The target is ATP synthase subunit delta from Bacteroidota, possibly just one domain of it: MNNGKISTRYARALLYSAKEKHSEDKVYIDICLLNKAFSDFPELKHAISSPTITDEDKMKLLTTAVGKDANAETLLFIKFIIQKKREDYMPFIGLMYERLYHEEKRIVLSTVTTAVEIPKETASAITSYISKLRNATVELRTKTDSSIIGGFILDIEDNRMDASIKGQLSKLYKYAGH

The starting binder is an antibody Fv: VH: QVQLKESGPGLVAPSQSLSITCTVSGFSLTDYGVNWVRQPPGKGLEWLGMIGRGSMTSYNSALKSRLSISKDNSKSQVFLKMNSLHTDDTARYYCARQDGAKMSYWGQGTTLTVSS VL: DIQMTQSPASLSASVGETVTITCRASGNIFQLLAWYQQKQGKSPQLLVYYAENLADGVPSRFSGSGSGTQYSLKINSLQPEDFGSYYCQHDGIYQTTFGGGTKLEIK

The two are predicted to dock like this:
């Protein structure tokens, strides 16, 4: 049996249920925190799969990973997955929920890399530019990399624009001054 | 060998309460959840509720106000309580072990008749 | 809550025939569906889980299929032991729902 296929089924079911309750946005925030925790702490995967860790302790680990502001729907889902002995799928369920949520909400993930931190006004202008270009909601992440001396690198989903010309960044900044 | 066995009162008057016990062997209630399912004579299966391996419960929304599921892990027993019985509650009552998204092992069932 | 509509309610067939039983969900259930067989006077027995996977010991003449809201159980070359009732079951995250059942009788 394909574990990725099963995890995708649970992720789709969770998104569908959360949408009916109008909590899919809040569940998304929680799931992103959980996904980051699995990425940052590989031992978390091992712990939740361990037969020697109690359900109560697995729940505490996952609740800690989601954080203090976890939505009740997210916590209920985690409890049911553990109670039904399906916690092994949890990491991939989280990844698939994030992807399905982006598809449902038409969110375009973008990253801009610059040599120095850009002003929030410039980040907003880049977000607006990409949003108009793609006719979509944009999640912009900023990254500072001093190894690029000038200009910027813009990643829009799987496409990369490497413009190391300082004039390109100044043009974007001037647009953000609207 | 995985086994589940239901036991109950057999005959109960309307408006009273039902208590049915599911005794399990061959597995631990700390490892698996248990479902309750009923079947009226000549009719289909109706899910009543579940208790998980960590004691979390969930119930059929139409019956939730009348149902309570509990367990004693040390005695390997799961308990179904239903209040305010009607003649429509006449059925065979099963317990079944939850295995992921499915119920792989079922008890024989026990018949409850609700009659004056 | 998801409702499961199973058809036909009753079906007559002869040994050797092939039959198909269907189950329709009121909303997408993402192949979180099982099929059970219940012989008269006996407890249900698992046949299929996750829509398409045969349970251990189930003959290969049984097969499950479907996606979205439409699911089917197919029984090829019926044997005398296949007569009885069949139920689909959606295992939702928070609720479980059975179909109304199909009684398969010998013609």
């Amino acid at each position: 049996m394909n574990n990725g296929k099963i995890s995708t089924r649970y992720a789709r079911a969770l998104l569908y249920s959360a949408k009916e309750k109008h909590s899919e946005d809040k569940v998304y925030i929680d799931i992103c925190l959980l996904n980051k925790a699995f990425s940052d702490f590989p031992e978390l995967k091992h712990a939740i799969s361990s037969p020697t860790i109690t359900d109560e302790d697995k729940m505490k680990l996952l609740t800690t990973a989601v954080g203090k502001d976890a939505n009740a729907e997210t916590l209920l889902f985690i409890k049911f997955i553990i109670q039904k002995k399906r916690e092994d799928y949890m990491p991939f369920i989280g990844l698939m929920y994030e992807r399905l949520y982006h598809e449902e909400k038409r969110i375009v993930l973008s990253t801009v890399t610059t040599a120095v931190e850009i002003p929030k006004e410039t980040a907003s202008a880049i977000t607006s530019y990409i949003s108009k270009l793609r006719n979509a909601t944009v999640e912009l992440r900023t990254k500072t990399d001093s190894s690029i001396i000038g200009g910027f690198i813009l990643d829009i989903e799987d496409n990369r624009m490497d413009a190391s010309i300082k004039g390109q960044l100044s043009k974007l900044y001037k647009y953000a001054g609207h | 060998q995985v086994q589940l066995k239901e036991s109950g009162p057999g005959l109960v008057a309307p408006s009273q309460s039902l208590s049915i016990t599911c005794t399990v062997s061959g597995f631990s209630l700390t490892d698996y959840g248990v479902n309750w399912v009923r079947q009226p004579p000549g009719k289909g299966l109706e899910w009543l509720g579940m208790i998980g391996r960590g004691s979390m419960t969930s119930y059929n929304s139409a019956l939730k106000s009348r149902l309570s599921i509990s367990k004693d892990n040390s005695k390997s027993q799961v308990f179904l309580k239903m209040n305010s019985l009607h003649t429509d509650d006449t059925a065979r009552y099963y317990c079944a072990r939850q295995d992921g998204a499915k119920m792989s092992y079922w008890g024989q069932g026990t018949t409850l008749t609700v009659s004056s | 809550d998801i409702q499961m509509t199973q058809s036909p309610a009753s079906l007559s067939a002869s040994v050797g025939e092939t039959v198909t039983i269907t189950c329709r969900a009121s909303g997408n259930i993402f192949q979180l569906l099982a099929w059970y067989q219940q012989k008269q006077g006996k407890s249900p027995q698992l046949l299929v889980y996750y829509a398409e996977n045969l349970a251990d010991g189930v003959p290969s003449r049984f097969s499950g299929s479907g996606s979205g809201t439409q699911y089917s159980l197919k029984i090829n070359s019926l044997q005398p032991e296949d007569f009885g009732s069949y139920y689909c079951q959606h295992d939702g995250i928070y609720q479980t729902t059975f179909g109304g059942g199909t009684k398969l009788e010998i013609k």

The site is mostly helical. VL lies along target R9, Y10, A13 and Y16 and reaches the hydrophobic L76, F77 and F80, while CDR-H2 meets D55, Q83 and the charged K85–E87 loop. Numbering is sequential along each chain; binder residues carry VH or VL, and unprefixed ones are the target's. All structures and effects on binding are computed, not measured. Each variant is compared with the reference, the best design so far.

## VH D31S and VH M56L

This pair is predicted to far outperform the starting design and becomes the reference. VH 31 only grazes K85 either way. The methionine lay against K79, F80 and Q83; leucine keeps K79, adds D55 and makes a backbone hydrogen bond to Q83. Neighbouring residues gain backbone bonds to D55 and E56, so CDR-H2 may be better seated, though neither change is isolated.

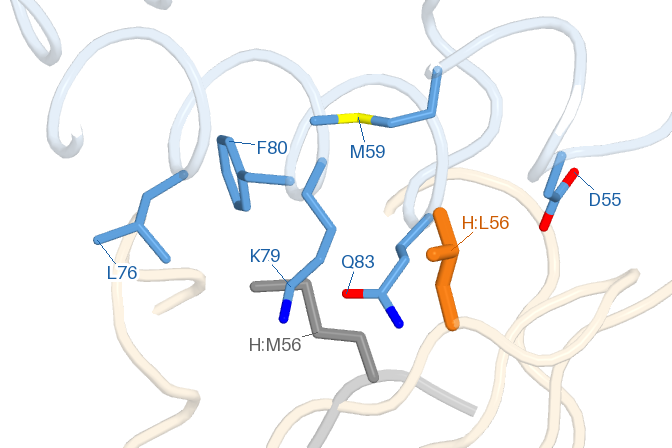
VH M56L near D55, K79, F80 and Q83, with the old side chain gray, the new one orange and target residues blue. Here and below, any dashes link polar atoms that lie close in one sampled model; only those that persist from model to model count as bonds in the text.

## VH A101S and VL Y94H

The computed effect is favorable, and both changes carry forward. Serine turns a marginal contact into a hydrogen bond with R86. Histidine keeps the tyrosine's bond to S17 and packing on L76, trading K21 for a hydrogen bond to E73. Either new bond could account for the gain.

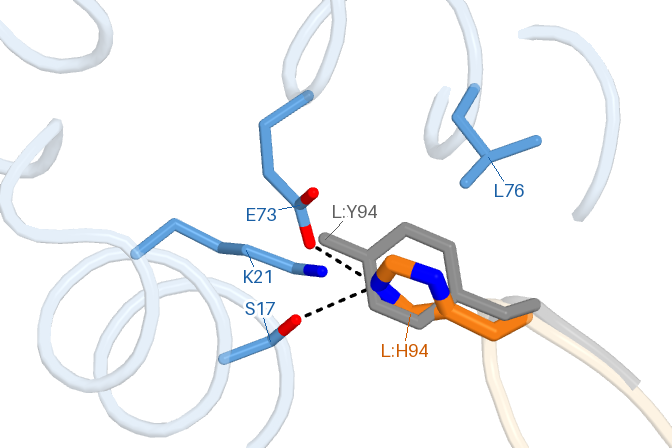
VL Y94H beside S17, K21, E73 and L76.

## VH Q98A and VL H94Q

These changes are predicted to weaken binding. VH 98 loses only glancing contacts with Q83 and K84. Glutamine at VL 94 still touches L76 but makes neither of histidine's hydrogen bonds, the likelier cost.

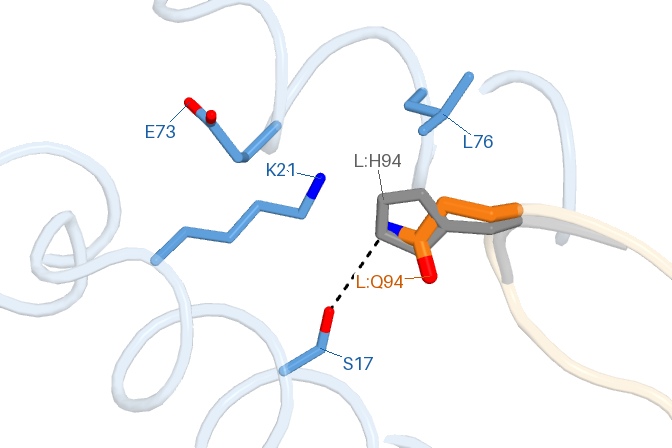
VL H94Q with S17, K21, E73 and L76.

## VH R53L and VL F30L

This variant is a much weaker predicted binder, with no reliable pose. The arginine formed a salt bridge with E87, bonded to the I82 backbone and packed on K85; leucine cannot supply those polar interactions. The phenylalanine covered R12, A13 and Y16, so both ends of the interface may suffer.

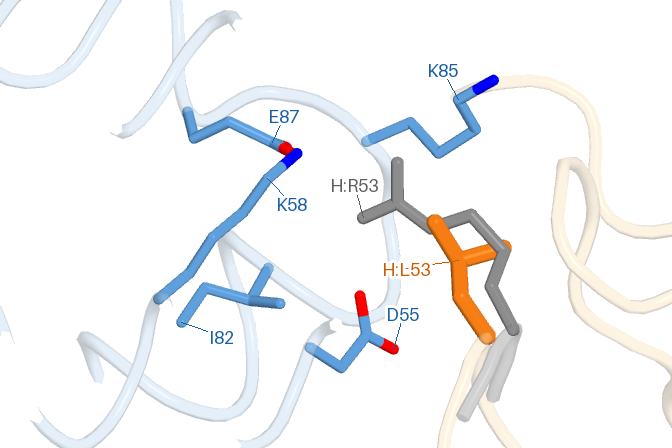
VH R53L among D55, K58, I82, K85 and E87.

## VH G54P and VL H94F

The prediction is a large setback. Proline packs on T54, D55 and E56, but glycine's backbone bond to D55 goes, and VH R53 lets go of I82 and K85, suggesting a distorted loop. Phenylalanine rests on E73 and L76 but cannot replace histidine's hydrogen bonds.

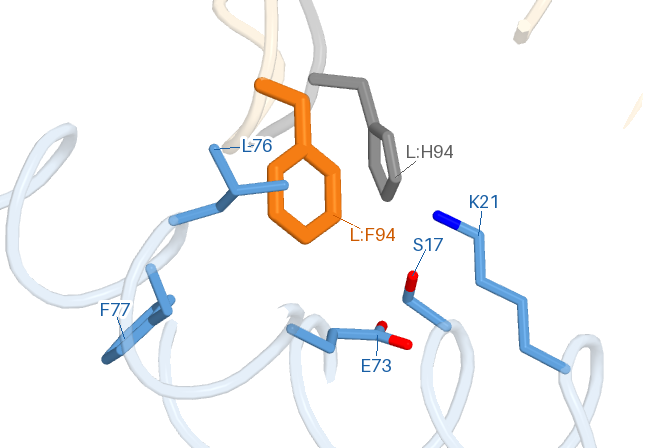
VL H94F near S17, E73 and L76.

## VH R53G and VH S101K

These give a far worse binder in the model, and its placement is uncertain. Glycine removes the side chain that reached E87 and I82. Lysine puts a positive charge where serine bonded to R86, plausibly adding repulsion.

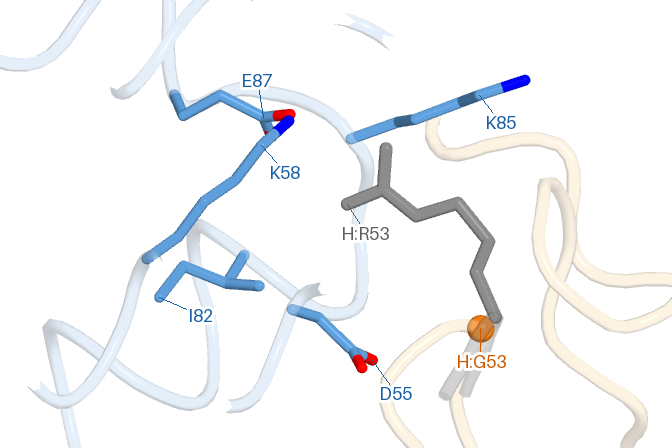
VH R53G laid onto the reference pose, near D55, I82, K85 and E87.

## VH G54R and VL N28Q

The pair is expected to fall far short of the reference, and no dependable pose emerges. VH G54 bonded to D55 through its backbone, and arginine may not fit so close a contact. The longer amide at VL 28, where asparagine lay against Y16, cannot be judged separately.

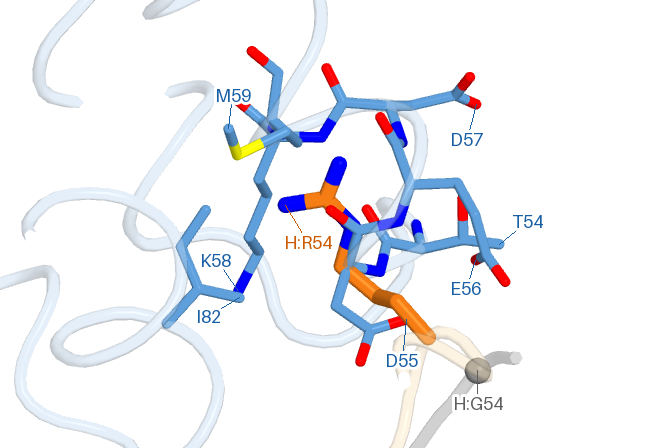
VH G54R overlaid on the reference pose, beside T54, D55 and E56.

## VL Q31E and VL T96I

The computed effect is about neutral, so the reference stays. Glutamate turns a hydrogen bond with R9 into a salt bridge, while VL Y50 loses its backbone bond to that arginine, perhaps an even trade. Isoleucine, like threonine, only brushes K84.

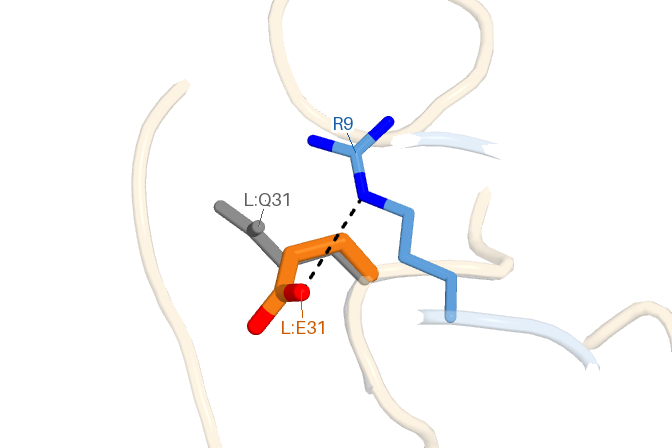
VL Q31E next to R9.

## VH L56V and VL T96N

These are predicted to weaken binding greatly. Valine keeps E56 and the backbone bond to Q83 but exchanges D55 for M59 and K79. Asparagine gains a hydrogen bond to K84, and VH K102 comes near the like-charged R86. The contacts do not clearly explain so large a drop.

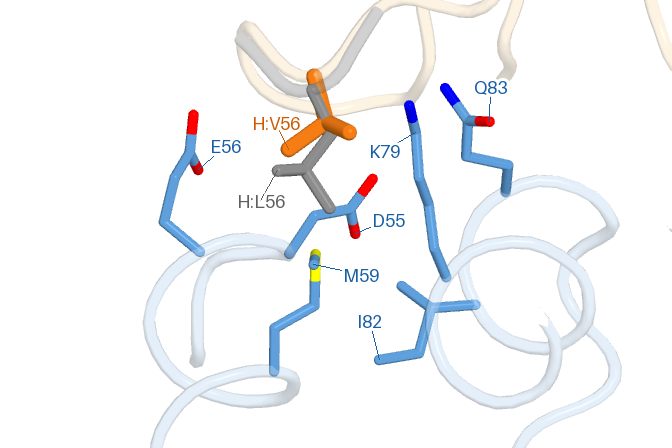
VH L56V among D55, E56, M59, K79 and Q83.

## VH R53E and VL I93R

This is a much weaker predicted binder than the reference, without a trustworthy pose. Glutamate reverses the charge facing E87. Arginine brings a charge into the hydrophobic patch of A13, L14, L76, F77 and F80, where isoleucine sat. Either could be enough.

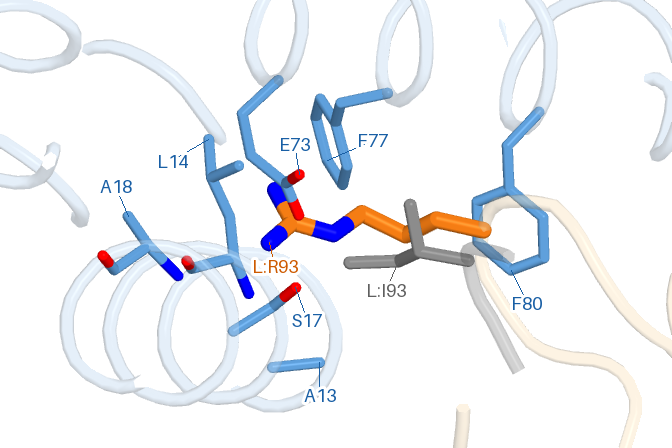
VL I93R placed on the reference pose, near A13, L14, F77 and F80.

## VH S58Q and VL N28V

The model reports a setback. Serine hydrogen-bonded to Q83, whereas the longer glutamine scarcely reaches a contact with it. Valine keeps the packing on Y16 and adds a backbone bond, so suspicion falls on VH 58.

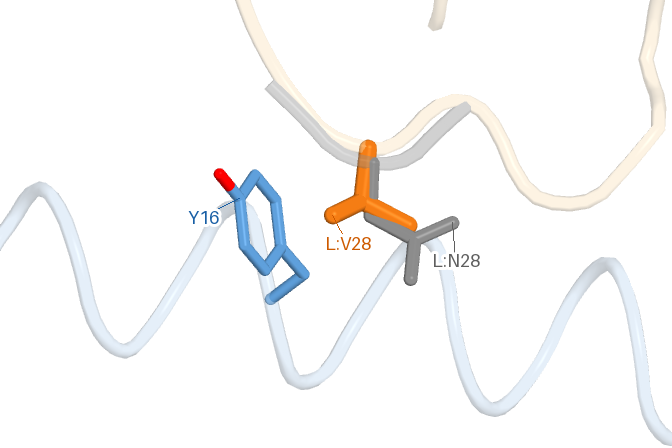
VL N28V against Y16.

## VL Q31E and VL T96D

This combination gives a better predicted binder and becomes the reference. Glutamate again pairs with R9, and VL Y50 again loses its backbone bond there. Aspartate replaces threonine's faint contact with a salt bridge to K84. The neutral variant with VL Q31E differed only in having isoleucine at VL 96, so the advantage over it belongs to aspartate, probably through that charge pair.

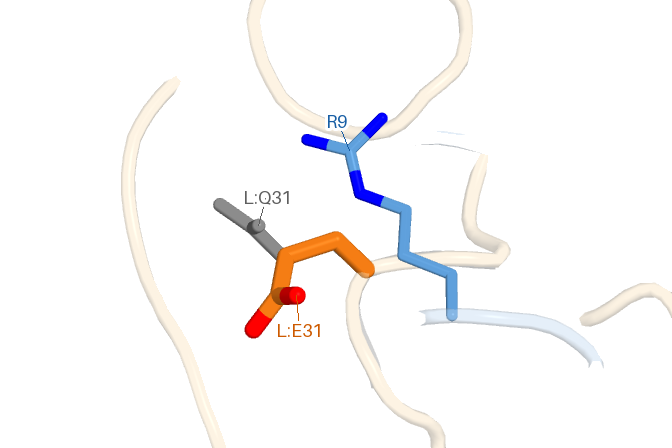
VL Q31E with R9.

## VL G27Y and VL Y50N

The pair is predicted to underperform the reference. The tyrosine at VL 27 finds no stable partner, where glycine skimmed Y16. VL Y50 packed on I6 and Y10 and hydrogen-bonded to Y10 and R86; asparagine, apparently too short, only grazes R9 and R86.

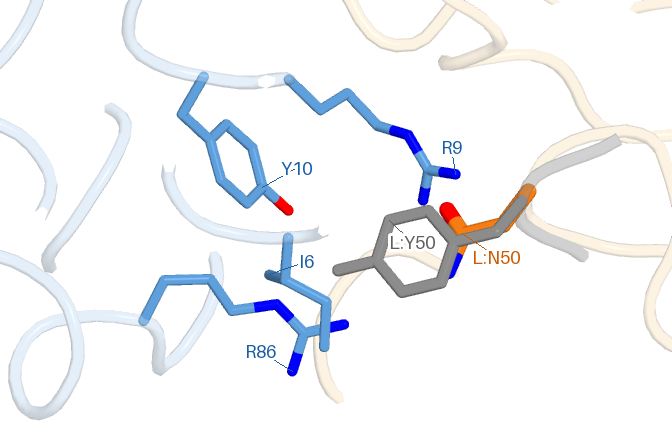
VL Y50N among I6, R9, Y10 and R86.

## VH G100Y and VL I93V

The computed effect is unfavorable. Tyrosine packs on K85 and R86, where glycine made little contact. Valine keeps F77 and F80 but loses isoleucine's A13 and L76, and an underfilled hydrophobic patch may outweigh the added packing.

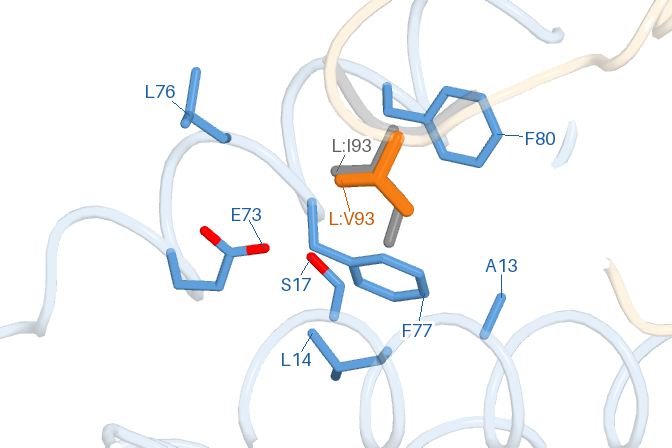
VL I93V near A13, L76, F77 and F80.

## VH K102A and VL F30H

These are predicted to leave binding about unchanged and are not kept. Neither residue at VH 102 holds a steady contact. Histidine covers R12, A13 and Y16 as phenylalanine did, and adds R9, suggesting that either flat ring serves.

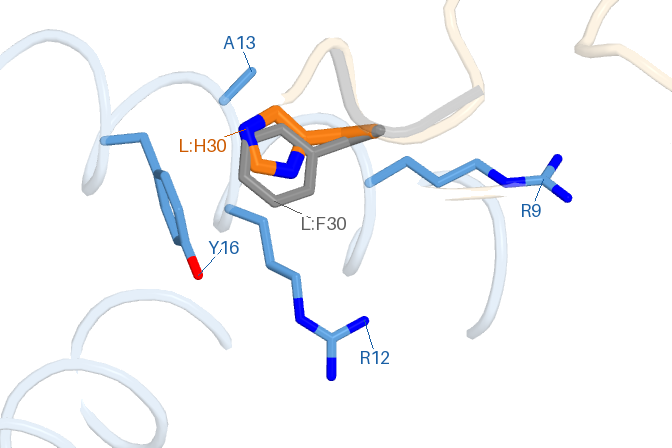
VL F30H beside R9, R12, A13 and Y16.

## VH G54S and VL D96R

The result is a far worse predicted binder with no settled pose. Serine adds bulk where glycine's backbone met D55, and arginine replaces the salt bridge to K84 with a like charge. Their effects cannot be separated.

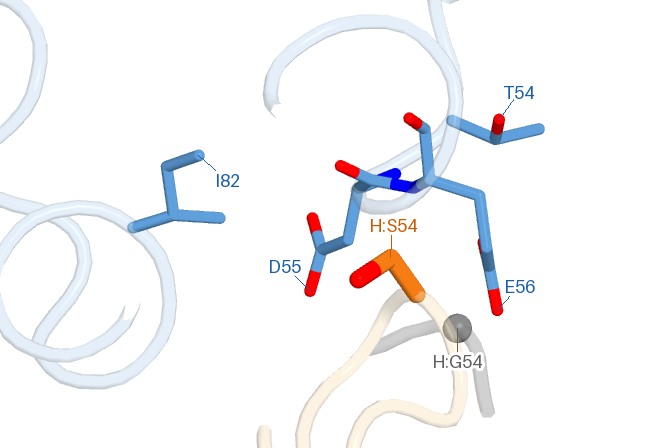
VH G54S superposed on the reference pose, near T54, D55, E56 and I82.

## What the target wants

The best design carries VH D31S, M56L and A101S with VL Q31E, Y94H and T96D. It is predicted to bind far better than the start, with a confidently modelled interface: VH: QVQLKESGPGLVAPSQSLSITCTVSGFSLTSYGVNWVRQPPGKGLEWLGMIGRGSLTSYNSALKSRLSISKDNSKSQVFLKMNSLHTDDTARYYCARQDGSKMSYWGQGTTLTVSS VL: DIQMTQSPASLSASVGETVTITCRASGNIFELLAWYQQKQGKSPQLLVYYAENLADGVPSRFSGSGSGTQYSLKINSLQPEDFGSYYCQHDGIHQDTFGGGTKLEIK

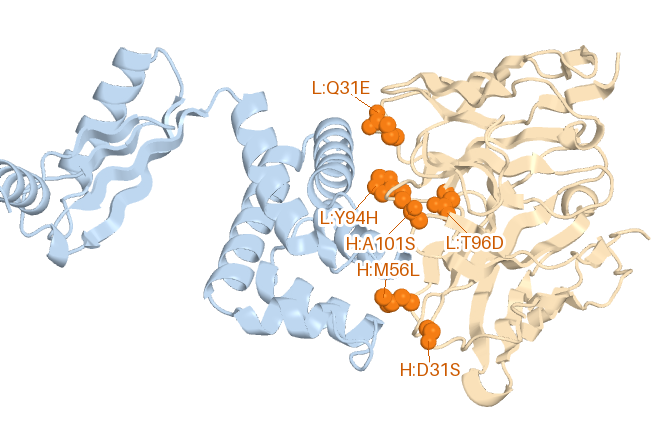
The final complex, with the target pale blue, the binder pale orange and the changed side chains as orange spheres.

Changes always came in pairs, so most preferences are inferences. In CDR-H2, the predictions favor VH R53 reaching D55, E87 and the I82 backbone, glycine at VH 54, leucine at VH 56 and a small hydroxyl at VH 58 for Q83. Every variant replacing VH R53 or G54 fared far worse in the model.

On VL, they favor isoleucine at 93 filling the patch around F77 and F80, histidine at 94 bonding to E73, a flat ring at 30 against Y16, and tyrosine at 50 spanning I6, Y10 and R86. The target's positive charges suit acidic partners: VL D91 and D96 at K84 and, with less evidence of benefit, VL E31 at R9. The predictions argue against new positive charge near K84 or R86, a smaller or charged residue at VL 93, and anything that crowds the CDR-H2 turn against D55.